The target is a DUF3016 domain-containing protein from Gammaproteobacteria.

Target sequence: MRNSILAMTLLAWSGLSVAAAELTLNFDDPKGFTDVRPTNDTRSRYSERVVAAFTDSFNELAAEMPAGYTWQVTVTDIDLAGDVDYFAGPAGQALRIVKDIHSPAIRFTHQLLDASGQTVLSGEVKERDMGFLQRLGRANSRKEFEFEHKMLEDWFNKTVKPALND

Starting minibinder sequence: EEEEEIEYGKPDFNPDDYKPFVLQMDANDPKMIPLAKELAKEYVKKGALRVRLIIGKHYIDLKIFFPKQ

This is the structural model for those sequences.
Amino acid sequence: MRNSILAMTLLAWSGLSVAAAELTLNFDDPKGFTDVRPTNDTRSRYSERVVAAFTDSFNELAAEMPAGYTWQVTVTDIDLAGDVDYFAGPAGQALRIVKDIHSPAIRFTHQLLDASGQTVLSGEVKERDMGFLQRLGRANSRKEFEFEHKMLEDWFNKTVKPALND
Amino acid sequence: EEEEEIEYGKPDFNPDDYKPFVLQMDANDPKMIPLAKELAKEYVKKGALRVRLIIGKHYIDLKIFFPKQ
Repeated sequence: MRNSILAMTLLAWSGLSVAAAELTLNFDDPKGFTDVRPTNDTRSRYSERVVAAFTDSFNELAAEMPAGYTWQVTVTDIDLAGDVDYFAGPAGQALRIVKDIHSPAIRFTHQLLDASGQTVLSGEVKERDMGFLQRLGRANSRKEFEFEHKMLEDWFNKTVKPALND
Repeated sequence: EEEEEIEYGKPDFNPDDYKPFVLQMDANDPKMIPLAKELAKEYVKKGALRVRLIIGKHYIDLKIFFPKQ
């Protein structure tokens, strides 16, 4: 309960833009996701961190859409970049090892409605970023879950942005 | 969000030209920080040109850059 976003009352911060799409985001049974595995945390607490990070990512993308658009998203699977090796560390602790073969992936369904209520896009998205370590410049990121955010951003720029202009 | 960044190896290094080998761990136990620092130093001994150690509130990230093949 202490993760409530309601605790941040930005009532004096009434400069919120209405240019963003209204996002409705749901995660369908995160305990069953392909790879949301901690190295040194509880599964519950780690899952909350992952959900929060993806929520931030989807909110950032929704903010690039015109006001009056509605975006409904249900995340049905997450496969985080890397793979946990439970005995890789020098003192036998678990490490998440991130190699080219451990590409991140997401599965979600969504529906995007324009301001008139007409469907712009809908369906199931299965996205895997096979080149997530091979693009130059990626090494400069300092954000946790950076690979997953970039995967979503690339999909959005390739699929959603063109549909918004037509 | 505050994090600490520590660099090992060659400081005059452009990471944009290299693909990193990446290791990640949760940072809920403060004993993980000295272990990560030792690991970074070990990779420099193994030939890494640079290791970037990022210590966040809940995570530790090592980005390890080896010479090009």

All structures and binding effects described here are computed predictions, and none has been measured.

## Round 1: R52K

R52, on the binder's third strand, hydrogen-bonds to the backbone of target A139. With R52K, the binder is predicted to bind much more weakly, so the starting sequence remains the working design.

Lysine only grazes target N140, and binder Y59 loses its hydrogen bond to the backbone of target R142. The charge is unchanged, which suggests that arginine's longer reach and multiple hydrogen-bond donors matter here.

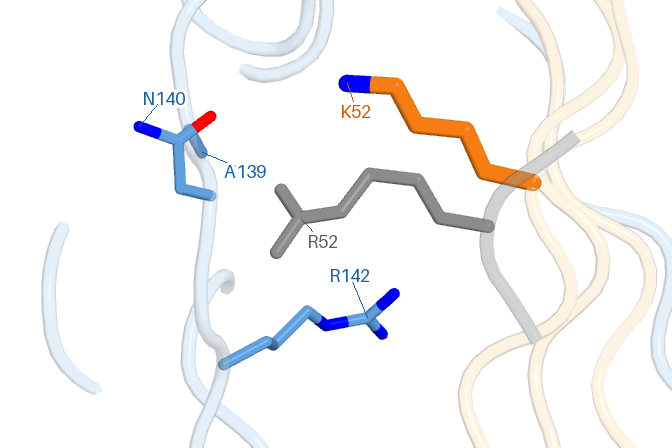
R52K beside target A139, N140 and R142, with the old side chain gray, the new one orange and the target's residues blue. Dashes in these pictures mark polar contacts in a single prediction; a bond that most other predictions lack is treated as absent in the text.

## Round 2: N28Q

Binder loop residue N28 hydrogen-bonds to target D41 and the backbone of N40. N28Q leaves predicted binding about the same and is not kept.

Glutamine retains the bond to D41 and rests against that residue, but gives up the bond to N40. Either amide seems able to serve this polar loop.

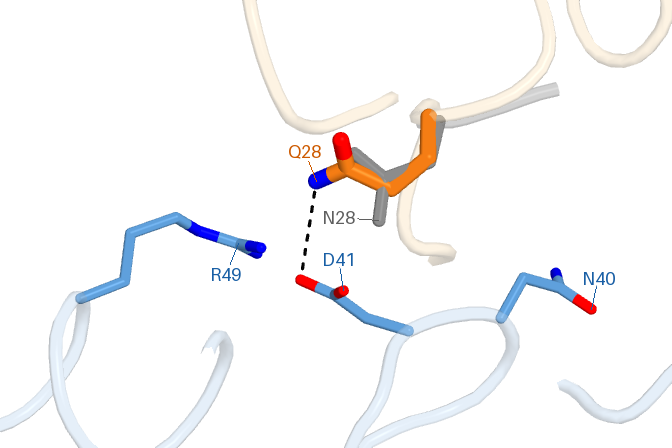
N28Q with target N40, D41 and R49.

## Round 3: V22F+L23F+Q24R

V22F+L23F+Q24R alters the binder's second strand, which pairs with a target strand. V22 and Q24 form backbone hydrogen bonds to target V98 and R96, respectively, and both touch V98, while L23 lies against target I97. The variant is predicted to bind far more weakly and is dropped.

The backbone pairing survives. F22 also reaches target F147, F23 adds L95, and R24 leaves V98 to hydrogen-bond with the backbone of E144. Three larger side chains may crowd the paired strands, but the contacts reveal no single cause.

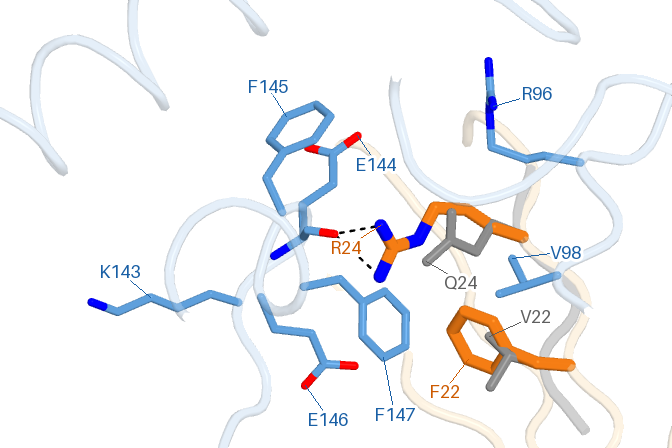
Q24R and V22F near target R96, V98, E144 and F147.

## Round 4: E3D+D26R+F65W

In the binder, E3 brushes target R142 and F65 has no steady partner. D26 nestles among target P38, T39, N40, D41 and Y46, hydrogen-bonding to T39 and N40 and forming a salt bridge with R49. Much weaker binding is predicted for E3D+D26R+F65W, which is discarded.

No reliable pose emerges. D26R is the natural suspect, since it puts a long positive side chain where a short acid faced R49, though the other substitutions may contribute.

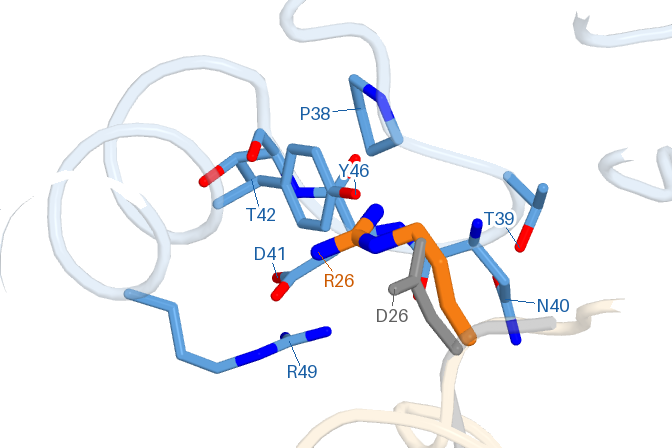
D26R, laid onto the earlier design's pose, among target P38, T39, N40, D41, Y46 and R49.

## Round 5: L23V

L23V shortens the binder side chain that rests on target I97. This variant is predicted to bind much more weakly, and leucine stays.

Valine touches both L95 and I97, but the binder shifts: its Q24 leaves target V98 and its D26 leaves target P38. Branching right beside the backbone may change how the strand sits, disturbing contacts on either side.

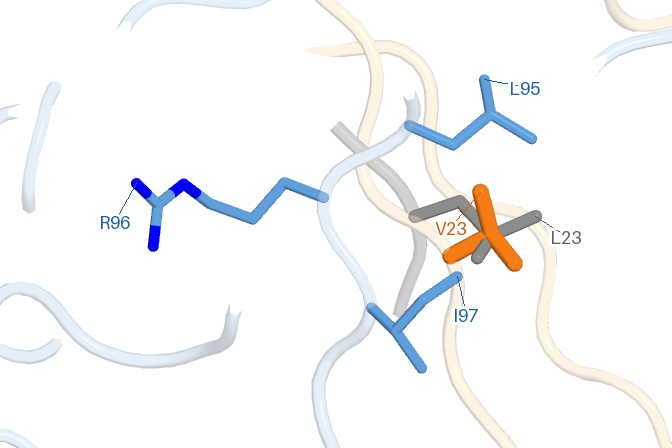
L23V against target L95, R96 and I97.

## Round 6: E3L+L35T+H58F

Binder E3 lightly touches target R142, L35 in the helix contacts target A91, and loop residue H58 leans on target R49. Together, E3L+L35T+H58F are predicted to make the binder bind far more weakly, and none is retained.

The pose moves. L3 skims target R138 to N140, T35 meets P90, and F58 lies along R142 to E144. Binder D26 loses its contact with target P38 and a backbone hydrogen bond to T39. As in round 5, the new contacts may come at the expense of the seating around D26.

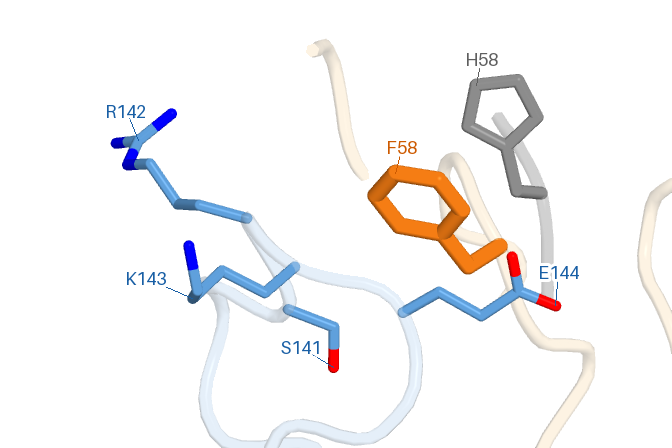
H58F with target S141, R142, K143 and E144, the old binder laid onto the new pose.

## Round 7: E5D+K19R+L23N

Before E5D+K19R+L23N, binder E5 grazes target R142, K19 touches target L133 and forms a salt bridge with D100, and L23 contacts target I97. Predicted binding is essentially unchanged, so the working design stands.

D5 forms a salt bridge with R142, R19 has no lasting partner, and N23 moves to L95. Binder F65 also settles on target L136 and G137. Gains and losses may cancel. Asparagine branches at the same point as leucine, so shape could matter more than hydrophobicity at position 23.

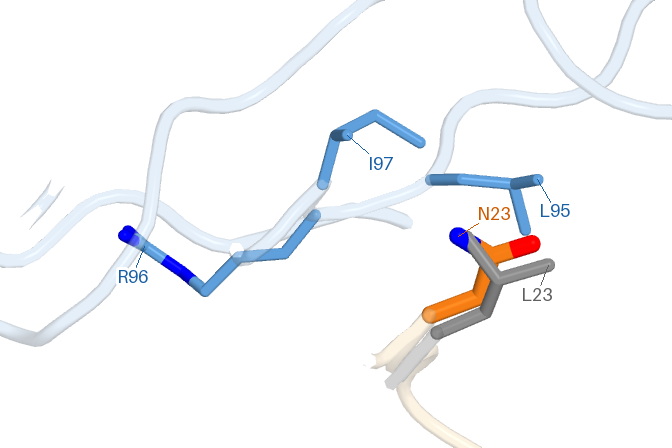
L23N alongside target L95, R96 and I97.

## Round 8: F21V+L23E+D29I

Binder F21 lies on target I97 and K99, L23 shares I97, and D29 just reaches target N40. The F21V+L23E+D29I variant is predicted to bind much more weakly and is set aside.

It has no dependable pose. Shrinking one side chain and charging another could plausibly spoil the nonpolar contact around I97, but the three effects cannot be separated.

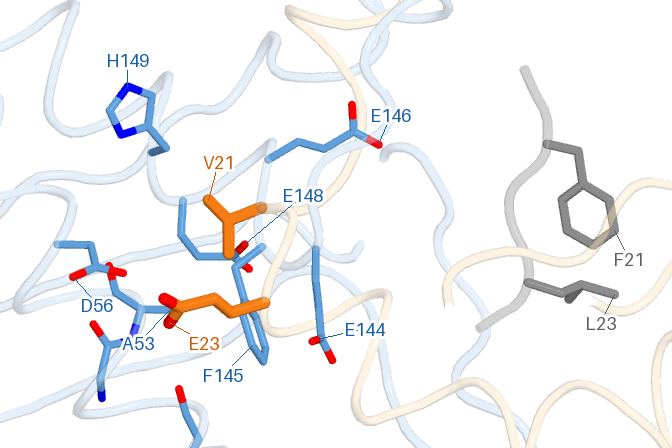
F21V and L23E, laid onto the earlier design's pose, with target residues including R49, E144, F145 and E146.

## Round 9: V22Q

Binder V22 pairs its backbone with target V98 and packs its side chain there too. V22Q makes no appreciable difference to predicted binding and is not adopted.

Glutamine preserves the pairing and extends to target L136 and F147, while binder F21 slips off target I97 and binder K19 off target L133. The backbone bond needs no particular side chain, which may explain the tolerance.

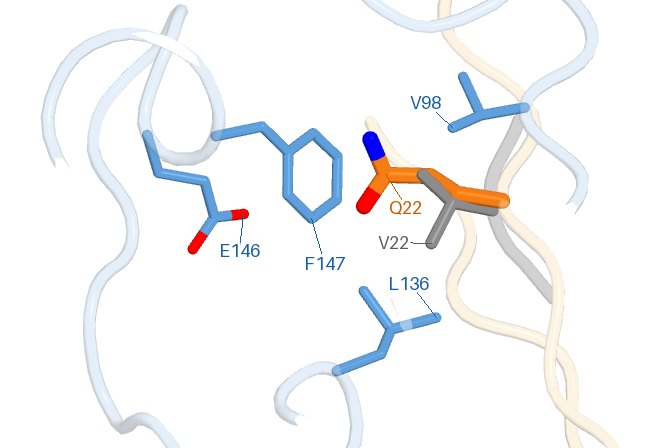
V22Q with target V98, L136, E146 and F147.

## Round 10: F21M

F21M replaces the binder's aromatic ring on target I97 and K99 with a flexible thioether chain. The variant is predicted to bind more tightly and becomes the working design.

M21 touches only K99. Binder V22 and F65 now reach target L136, and binder F13 meets target G137, while binder K19 loses target D100 and L133. The slimmer side chain may let the binder settle against the target helix carrying L136. Contacts with L136 also appear in rounds 7 and 9 without a predicted gain, so they are at most a partial explanation.

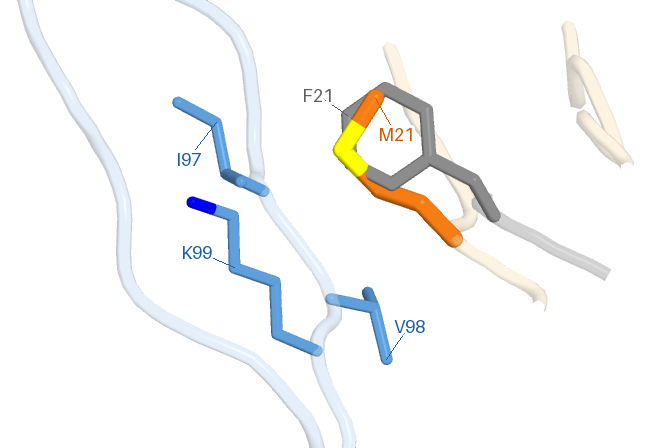
F21M beside target I97, V98 and K99.

## Round 11: D16E

In the working design, binder loop residue D16 has no steady contact with the target. With D16E, predicted binding stays about level, and aspartate is retained.

The longer acid forms a salt bridge with target R138, while binder F13 and I54 lose target G137 and R142, respectively. Those losses may offset it, or water may compete too well with the ion pair for it to add much.

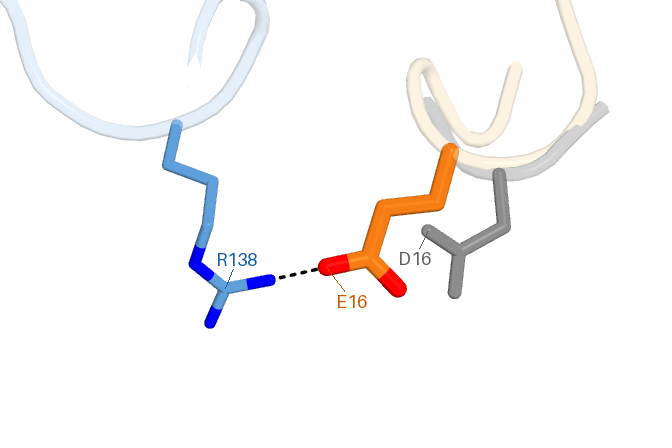
D16E and target R138.

## Round 12: E3D+E5P+F65L

Binder E3 now rests on target R142, E5 forms a salt bridge with the same arginine, and F65 covers target L136 and G137. E3D+E5P+F65L is predicted to bind about as tightly as the working design and is not carried forward.

D3 and P5 make no stable contact, but L65 keeps both of phenylalanine's partners. Binder Y18 gains hydrogen bonds to the backbone of target Q134 and G137, perhaps compensating. Leucine seems an adequate nonpolar cover for this patch.

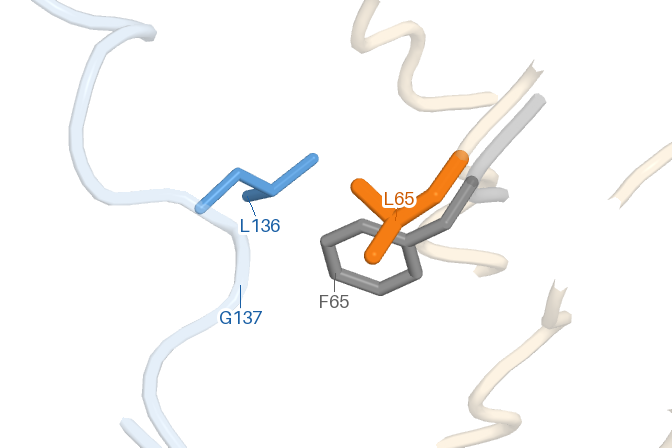
F65L over target L136 and G137.

## Round 13: E38I

E38, in the binder's helix, has no consistent target partner. Predicted binding hardly changes with E38I, so glutamate stays.

Isoleucine does not engage the target either, although binder L35 and L39 pick up target Q93 and L95. A new hydrophobic side chain probably offers little when it has no target surface to bury against.

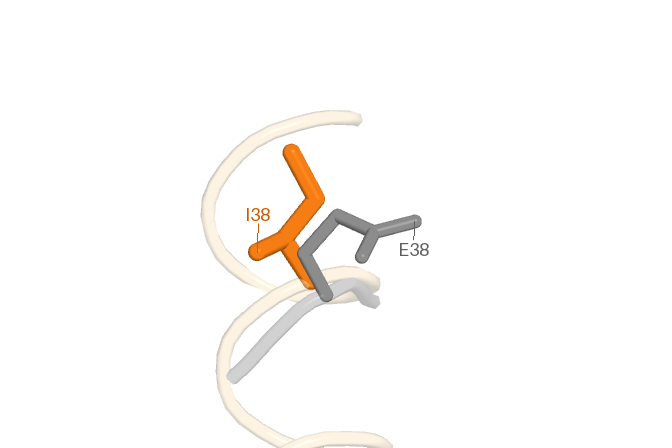
E38I, with no target residue close enough to be drawn.

## Round 14: E5Q+Q24N+K63P

Binder E5 pairs with the charge of target R142, and Q24 bonds to the backbone of target R96 while touching R96 and V98. K63, on the fourth strand, contacts target L136, hydrogen-bonds to the backbone of S141 and forms a salt bridge with E146. E5Q+Q24N+K63P is predicted to bind far more weakly and is abandoned.

No trustworthy pose is found. Proline lacks a backbone NH and could disrupt the binder's own sheet, but the neutralized acid and shortened amide may share the responsibility.

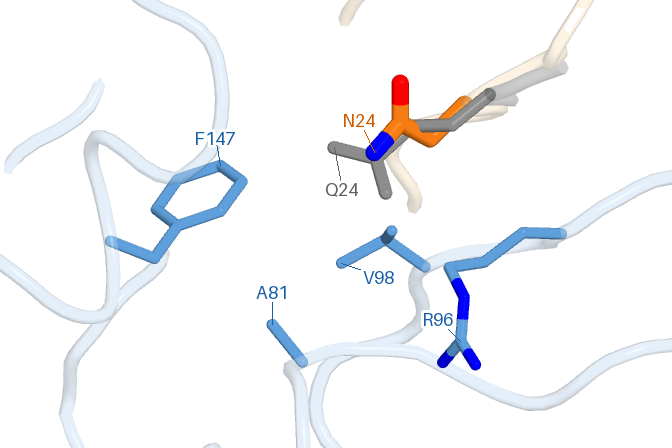
Q24N with target A81, R96, V98 and F147.

## Round 15: E3Y+M32D+K63H

Binder E3 lies against target R142, M32 in the helix against target Q93, and K63 engages target L136, S141 and E146. With E3Y+M32D+K63H, the binder is predicted to bind more tightly, and all three substitutions join F21M in the working design.

Y3 packs against R142, as does binder R52 despite their like charges. D32 only skims N40 and Q93, and H63 keeps L136 while giving up lysine's hydrogen bond and salt bridge. An aromatic ring can make a favorable cation–π contact with arginine, which may help here, but no substitution is tested alone.

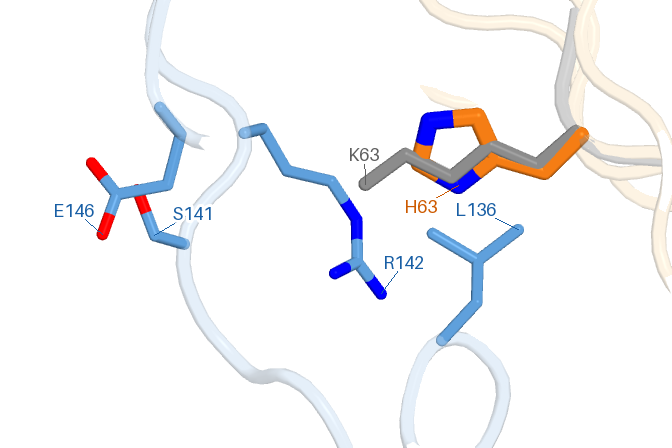
K63H near target L136, S141, R142 and E146.

## Round 16: P15D

Binder loop residue P15 sits against target G137 and R138. The prediction for P15D shows no real change in binding, and proline remains.

Aspartate keeps the G137 contact but loses R138 and forms no salt bridge with it. Placing an acid near an arginine does not ensure that they pair.

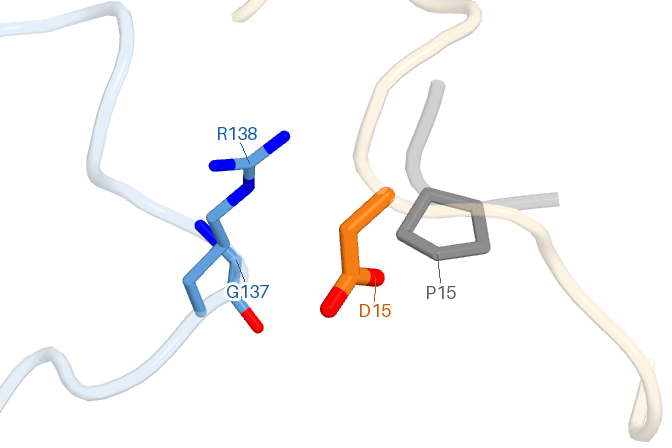
P15D next to target G137 and R138.

## Round 17: Y3F+P20M+Q24L

Binder Y3 contacts target R142, P20 contacts target L133 and L136, and Q24 lies on target R96 and V98. Y3F+P20M+Q24L is predicted to bind much more weakly and is not kept.

The binder shifts. F3 moves to N140, M20 loses L133, and L24 keeps its backbone bond but no longer packs on R96. The salt bridges from binder E5 and D16 to target R142 and R138 disappear, as does the contact between binder V22 and target L136. The loss of proline's rigidity or of either polar group could underlie the movement.

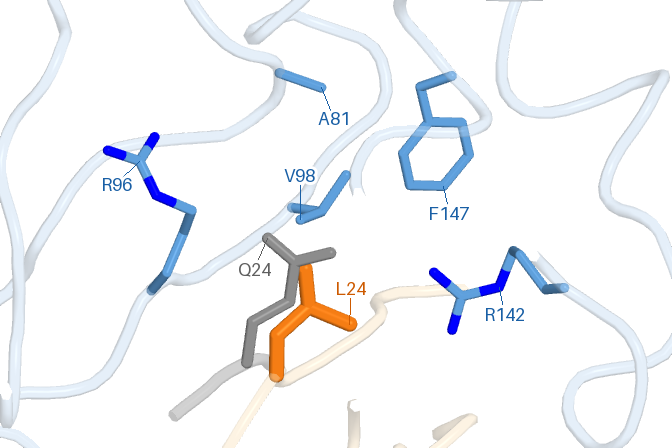
Q24L with target A81, R96, V98, R142 and F147.

## What the predictions favor

The best design overall comes from round 15. It carries E3Y+F21M+M32D+K63H and is predicted to bind more tightly than the starting sequence.

Final sequence: EEYEEIEYGKPDFNPDDYKPMVLQMDANDPKDIPLAKELAKEYVKKGALRVRLIIGKHYIDLHIFFPKQ

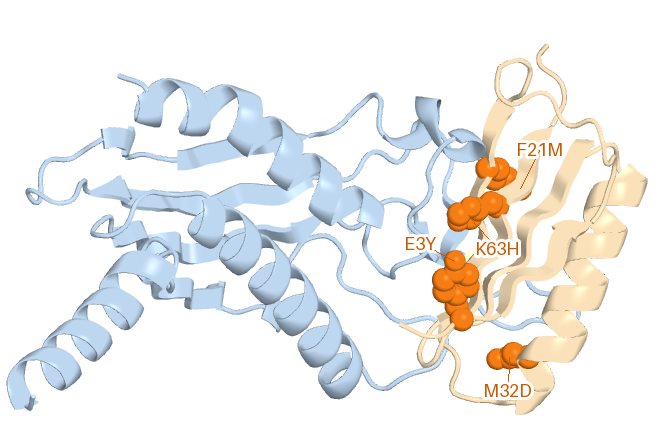
The whole final complex, with the target pale blue, the binder pale orange and the side chains that differ from the start as orange spheres.

The predictions favor a binder strand that pairs with the target's L95 to V98 strand through the backbones of binder positions 22 and 24. Methionine is preferred to phenylalanine at 21, valine or glutamine serves at 22, and leucine is preferred to valine at 23. Glutamine is the safest choice at 24, although its replacements are tested only in combinations.

At the end of that strand, binder D26 supplies a short acid that hydrogen-bonds to the target's T39 and N40 and pairs with R49, supported by an amide at 28. On the other flank, binder P20, V22, H63 and F65 cover target L136. Binder Y3, E5, R52, I54 and Y59 gather around target R142, with arginine strongly favored over lysine at 52.

The changes to avoid are those that unseat this arrangement. Every variant with a shifted pose is predicted to bind much more weakly, even when it gains contacts. Reversing the charge at 26, crowding the paired strand and putting proline at 63 also look risky, though each is seen only as part of a combination. An extra peripheral salt bridge, or a hydrophobic residue out of the target's reach, brings no predicted gain.